The starting design is an 89-residue minibinder that lays several β-strands and their adjoining loops against HigA from Betaproteobacteria, the antitoxin to HigB. No measured affinities support the comparisons here; both the structures and the outcomes are computed predictions.

Target sequence: MSRMHNPPHPGEVLREWLPEDMTVTQAAKALQISRVMLSKVLNARAGVTASMALRLAAWLGTSPELWLGMQTQFDLWQAEQQPAPAIQPLERRAA

Starting binder sequence: MRRVLRFRRRSGEVVDIVYDLQEKGRFVFIAVAVESDEEEEIVRAIVREFAREKGLNPDMRMVRVPKHAAFAVEVDGAGFFIEFFEEEQ

Binder Q22, F29 and F85 lie along the target's N-terminal loop, and binder H68 hydrogen-bonds to its backbone at N6. Binder F27 and F81 both meet M70 on a target helix, with F81 also reaching target M4 and P8. Binder R61, V63 and E74 gather around target W17 on another helix. Each variant swaps one or more binder residues and is compared with the parent, the best design up to that point.

V63→I is expected to reduce affinity sharply. The parent's valine, on strand 4, rests against target E16 and W17, whereas the variant cannot be placed reliably on the target. Isoleucine is only one carbon larger, which suggests little spare room beside this helix. The parent keeps V63.

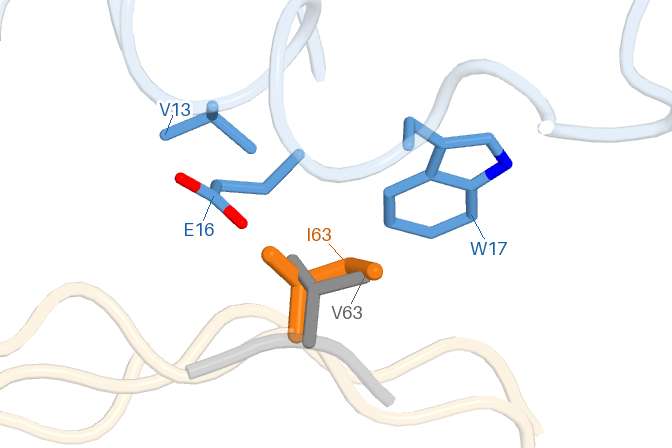
Binder V63→I beside target V13, E16 and W17, with the old side chain in gray, the new one in orange and target residues in blue. Each close-up shows one of several predicted models, with close polar atoms joined by dashes; the description keeps to bonds found in a majority of the models.

F81→L is expected to enhance affinity greatly. On strand 6, leucine meets the same target residues as phenylalanine: M4, P8 and M70. The contacts alone therefore do not explain the gain, although a smaller, more flexible hydrophobic side chain may settle among these residues more easily than a rigid ring. This variant becomes the parent.

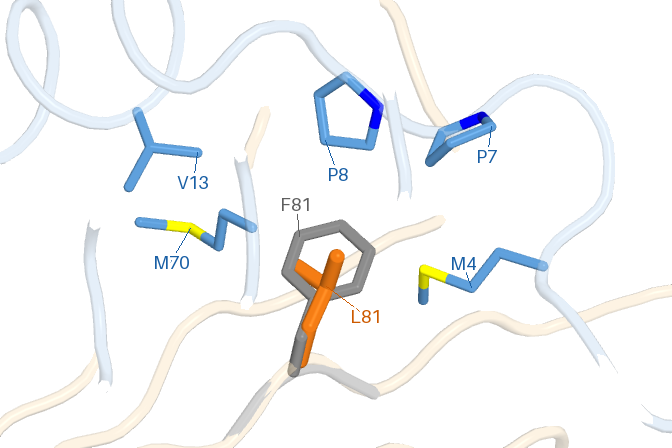
Binder F81→L among target M4, P7, P8, V13 and M70.

Together, R61→Q, E83→Q and F85→V are expected to enhance affinity. On strand 4, binder R61 lies against target W17 and hydrogen-bonds to its backbone; Q61 also touches and bonds to W17, and adds a bond to the backbone of target G61. On strand 6, Q83 retains the glutamate's contact with target M4 and its bond to the H5 backbone, though it no longer nestles against H5. V85 gives up the phenylalanine's contact with target M1.

Elsewhere, binder K67 gains a salt bridge to target E12, which binder H68 now touches too. Binder V65 moves from target P8 to V13, and binder P66 leaves target E16. The added polar contacts may outweigh the losses, but no single swap can take the credit. All three pass into the new parent.

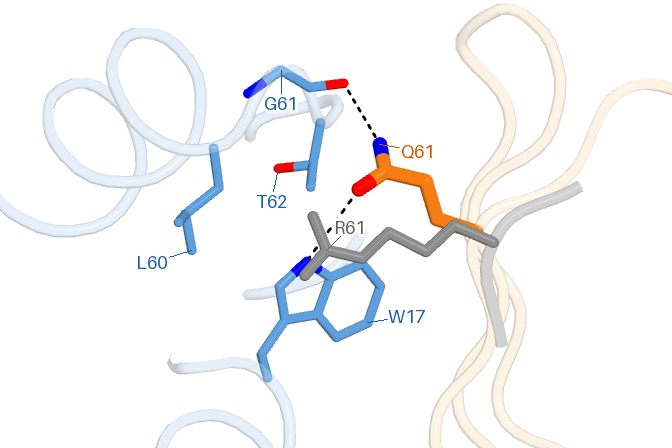
Binder R61→Q with target W17, L60, G61 and T62.

With D20→Q, affinity is expected to stay about the same. The aspartate on strand 2 touches and hydrogen-bonds to target S2, while glutamine only brushes M1 and S2. Binder F27 meanwhile picks up target Q73. A bond so near the end of the target chain, where water probably competes well, may be worth little. D20 is retained.

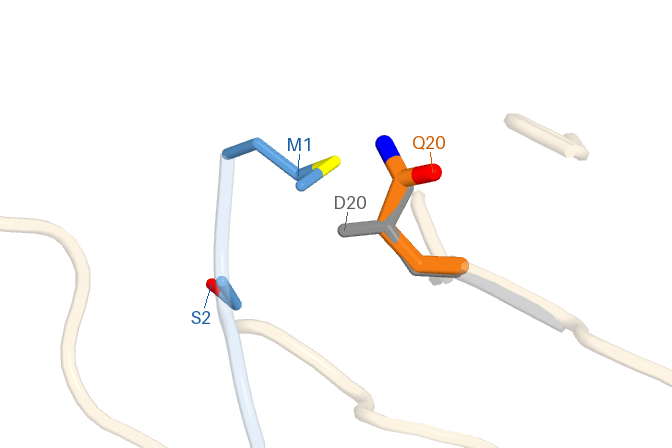
Binder D20→Q near target M1 and S2.

F29→A is expected to enhance affinity. The ring on strand 3 lies against target M4 and Q73, which alanine scarcely reaches, but binder F27 and L81 both gain contact with Q73. Removing the bulky side chain plausibly lets these neighbours fit the target helix more closely. A29 is carried forward in the new parent.

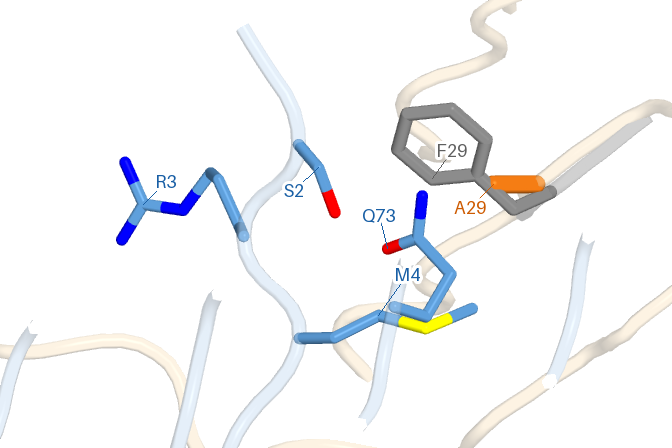
Binder F29→A with target S2, R3, M4 and Q73.

A31→L leaves the expected affinity essentially unchanged. Alanine on strand 3 already touches target R3, and leucine extends that contact to M4. The extra surface may add little because binder L81 and Q83 already engage that methionine. The swap is not kept.

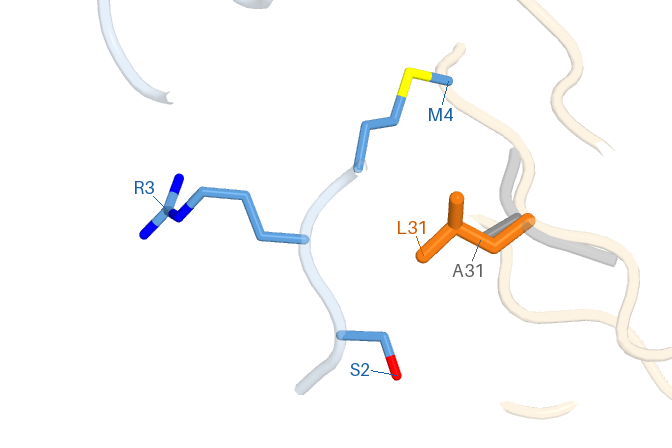
Binder A31→L alongside target S2, R3 and M4.

For V73→Y, a large reduction in affinity is expected. Valine and tyrosine alike only graze target L66 from strand 5, so direct contact does not account for it. Binder Q61, however, loses its bond to the target G61 backbone, and binder L81 loses target Q73. The much larger ring may disturb the binder's own packing and displace the strands on either side. The parent stands.

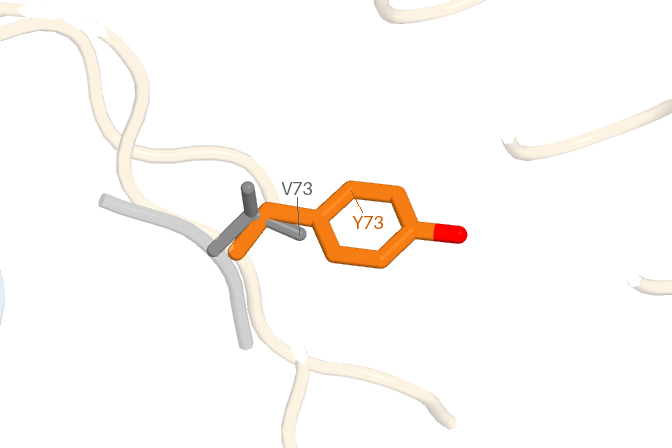
Binder V73→Y, with no target residue close enough to be drawn.

F27→V is expected to reduce affinity substantially. From strand 3, phenylalanine spreads across target E65, L66, G69, M70 and Q73, while valine reaches only M4 and Q73. Binder V65 gains target P8, but binder A70 loses it and binder L81 loses target Q73. A short, branched side chain apparently cannot replace a broad ring spanning successive turns of the helix. F27 stays.

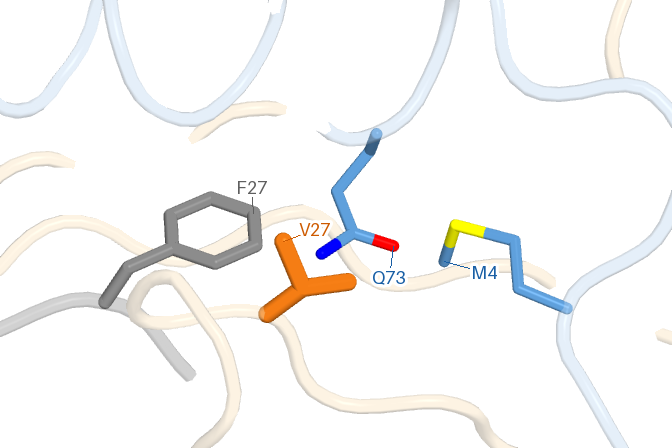
Binder F27→V with target M4 and Q73, the old binder laid onto the new pose.

The combination of R26→T, V65→I and L81→I is expected to reduce affinity sharply. In a binder loop, T26 gives up the arginine's contact with target E65 and only skims L66. On strand 4, I65 keeps target V13 and adds P8. I81 holds target M4 and M70 but trades P8 and Q73 for L66.

Binder A72 and Q83 gain packing against target W17 and H5, respectively. Against that, binder Q61 loses its bond to target G61, and binder H68 and A70 no longer rest on target E12 and P8. Each new side chain branches next to the backbone, which may restrict its fit, and a positive charge near target E65 is gone. The contributions cannot be separated, and none of the swaps is kept.

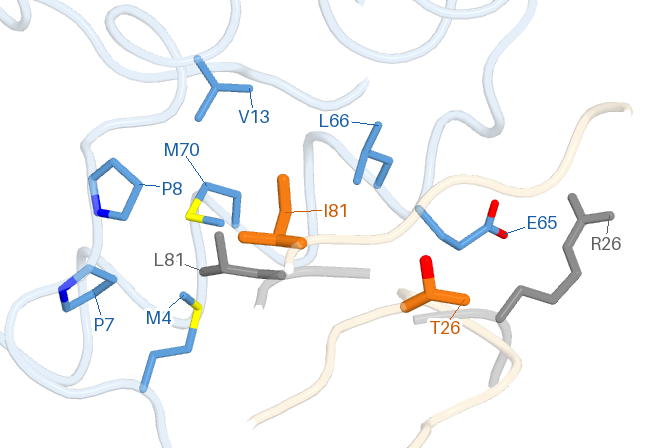
Binder L81→I and R26→T with target M4, P8, V13, E65, L66 and M70.

E74→F brings a steep drop in expected affinity. The glutamate on strand 5 touches target W17, T62 and S63, hydrogen-bonding to both the backbone and the side chain of S63. Phenylalanine lies against W17, T62 and L66 but cannot accept those bonds. Binder R26 also loses target E65, binder Q61 its bond to target W17, and binder L81 its contact with target Q73. This target loop seems to need a polar partner that added hydrophobic surface cannot replace. The parent retains E74.

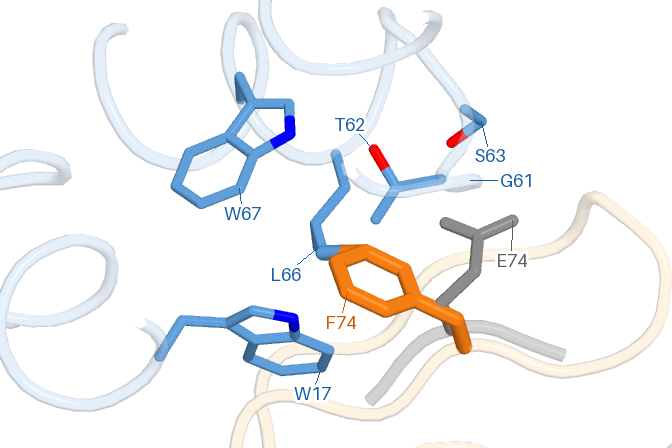
Binder E74→F with target W17, G61, T62, S63, L66 and W67.

A variant carrying Q61→F, E74→K and Q83→L is expected to have greatly reduced affinity. In the parent, Q61 bonds to target W17 and the L60 and G61 backbone, E74 to target S63, and Q83 to the target H5 backbone. The variant has no dependable modelled placement, so its contacts cannot be read. Making the amides nonpolar and reversing the glutamate's charge probably dismantles this network, though no individual swap can be blamed. The parent is unchanged.

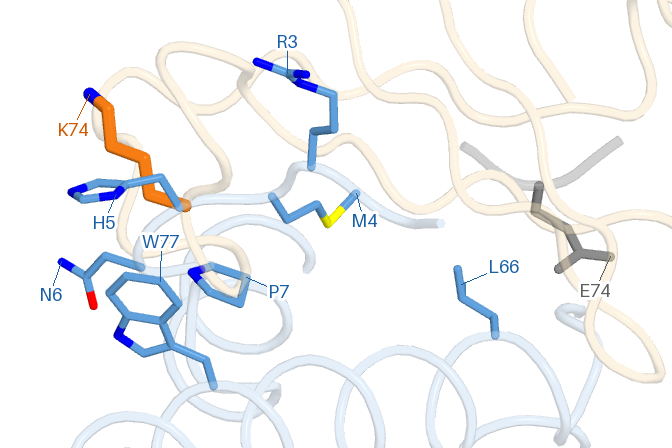
Binder E74→K, with the variant laid onto the earlier design's pose and target R3, M4, H5, N6, P7, L66 and W77 drawn.

V63→L is expected to reduce affinity. Leucine keeps the valine's contacts with target E16 and W17 and also reaches V13. Its neighbours lose out: binder V65 leaves target V13, while binder Q61 no longer bonds to target W17 and binder E74 no longer rests against it. As with isoleucine, the extra carbon appears to crowd the site, although leucine's shape is less costly. Valine remains.

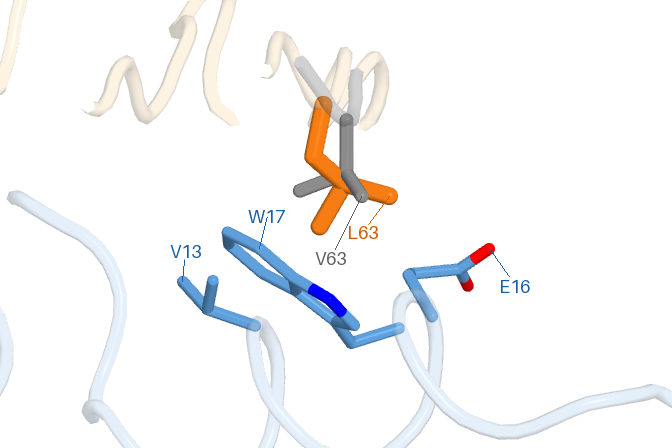
Binder V63→L beside target V13, E16 and W17.

After D20→F, the expected affinity holds roughly steady. In the current parent the aspartate touches target M1, whereas phenylalanine finds no lasting partner. Binder A29 gains target Q73, and binder Q61 loses its bond to target W17. Taken with the glutamine variant, this suggests that binder position 20 contributes little. The swap is not carried forward.

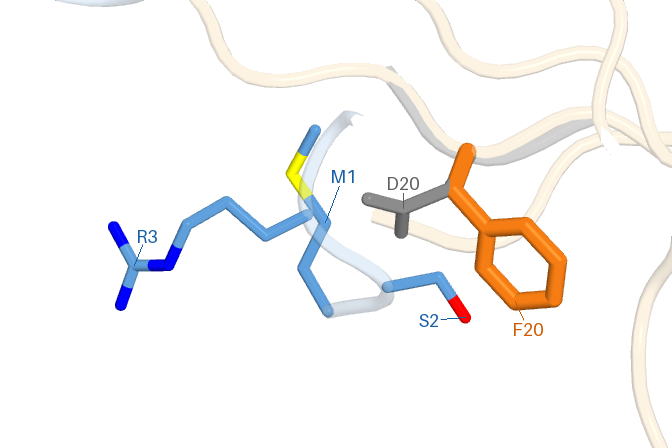
Binder D20→F near target M1, S2 and R3.

Q22→Y, Q61→K and H68→G are jointly expected to reduce affinity. On strand 2, Q22 has no persistent contact in this parent, and tyrosine only brushes target Q73. K61 still lies against target W17 but lacks the glutamine's hydrogen bonds. G68 gives up all that the loop histidine provides: packing on target P7, P8 and E12, and bonds to E12 and the N6 backbone. Binder V65 and P66 regain target P8 and E16, respectively. The losses at binder positions 61 and 68 are plausible causes, but neither swap is tested alone. The parent stays as it is.

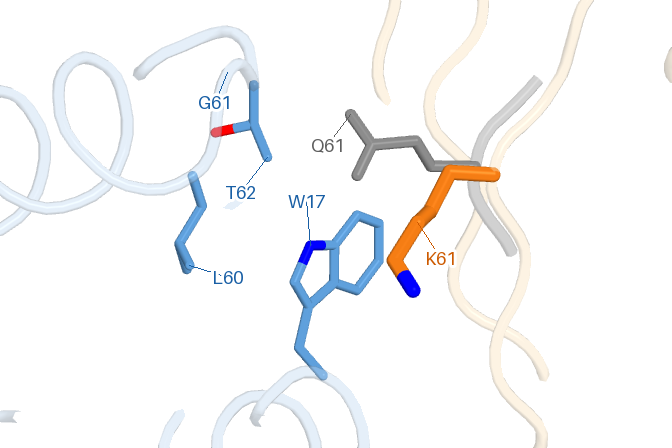
Binder Q61→K with target W17, L60, G61 and T62.

Q83→Y is expected to reduce affinity by a wide margin. Tyrosine keeps the contact with target M4 but loses the glutamine's bond to the H5 backbone. The binder shifts on the target, and its Q61 no longer bonds to target W17, while its A70 and L81 leave target P8 and Q73. The ring is probably too bulky and rigid to stand in for an amide beside the target backbone. Q83 is retained.

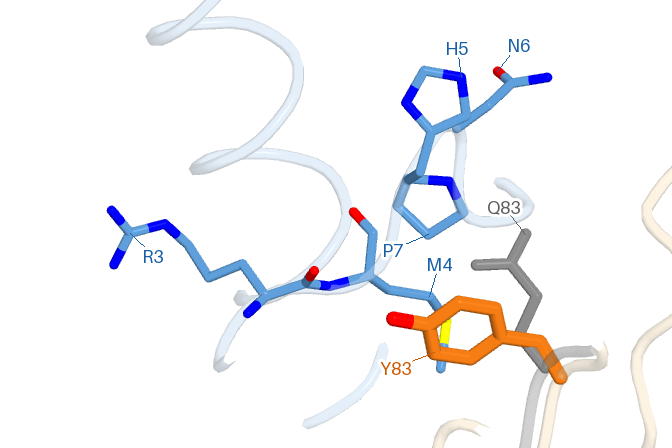
Binder Q83→Y along target R3, M4, H5, N6 and P7.

With L81→G, a severe reduction in affinity is expected. Leucine links target M4 and P8 in the N-terminal loop with M70 and Q73 on the helix, and the glycine variant yields no trustworthy bound arrangement. Removing the side chain likely leaves a hydrophobic gap, and glycine may also loosen strand 6. The parent keeps L81.

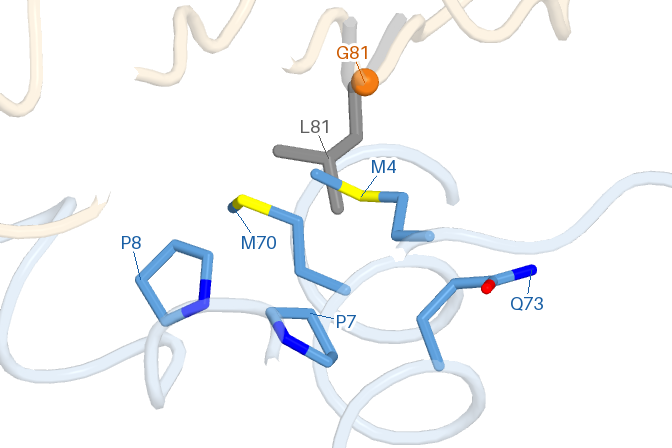
Binder L81→G among target M4, P7, P8, M70 and Q73.

The best design overall carries F29→A, R61→Q, F81→L, E83→Q and F85→V. Its interface is modelled with confidence, and its affinity is expected to be far higher than that of the starting design.

Final binder sequence: MRRVLRFRRRSGEVVDIVYDLQEKGRFVAIAVAVESDEEEEIVRAIVREFAREKGLNPDMQMVRVPKHAAFAVEVDGAGFLIQFVEEEQ

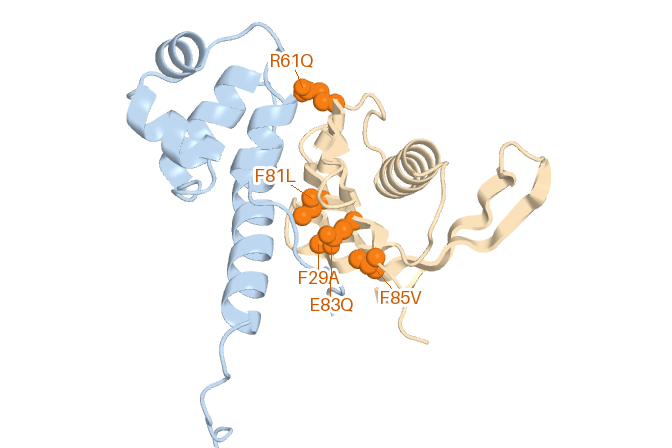
The whole final complex, with the target in pale blue, the binder in pale orange and side chains that differ from the start as orange spheres.

Against HigA, the predictions favor hydrophobic side chains closely matched to the available space. They prefer a broad aromatic ring at binder position 27, covering the target helix from E65 to Q73, and leucine at 81, among target M4, P8 and M70. Valine suits binder position 63 beside target E16 and W17, and alanine is preferred to phenylalanine at binder position 29.

Around these, the predictions favor hydrogen-bonding partners, most clearly binder E74 for target S63 and binder Q83 for the target H5 backbone. Binder Q61 at target W17, L60 and G61, and binder H68 at target N6 and E12, fit the same pattern, though they are swapped only in combinations. The salt bridge from binder K67 to target E12 is not probed directly. Binder positions 20 and 31 tolerate the swaps tried without benefiting from them. The changes to avoid, according to the predictions, are enlarging binder V63 or V73, shrinking F27, stripping the side chain from L81, and replacing E74 or Q83 with an aromatic ring.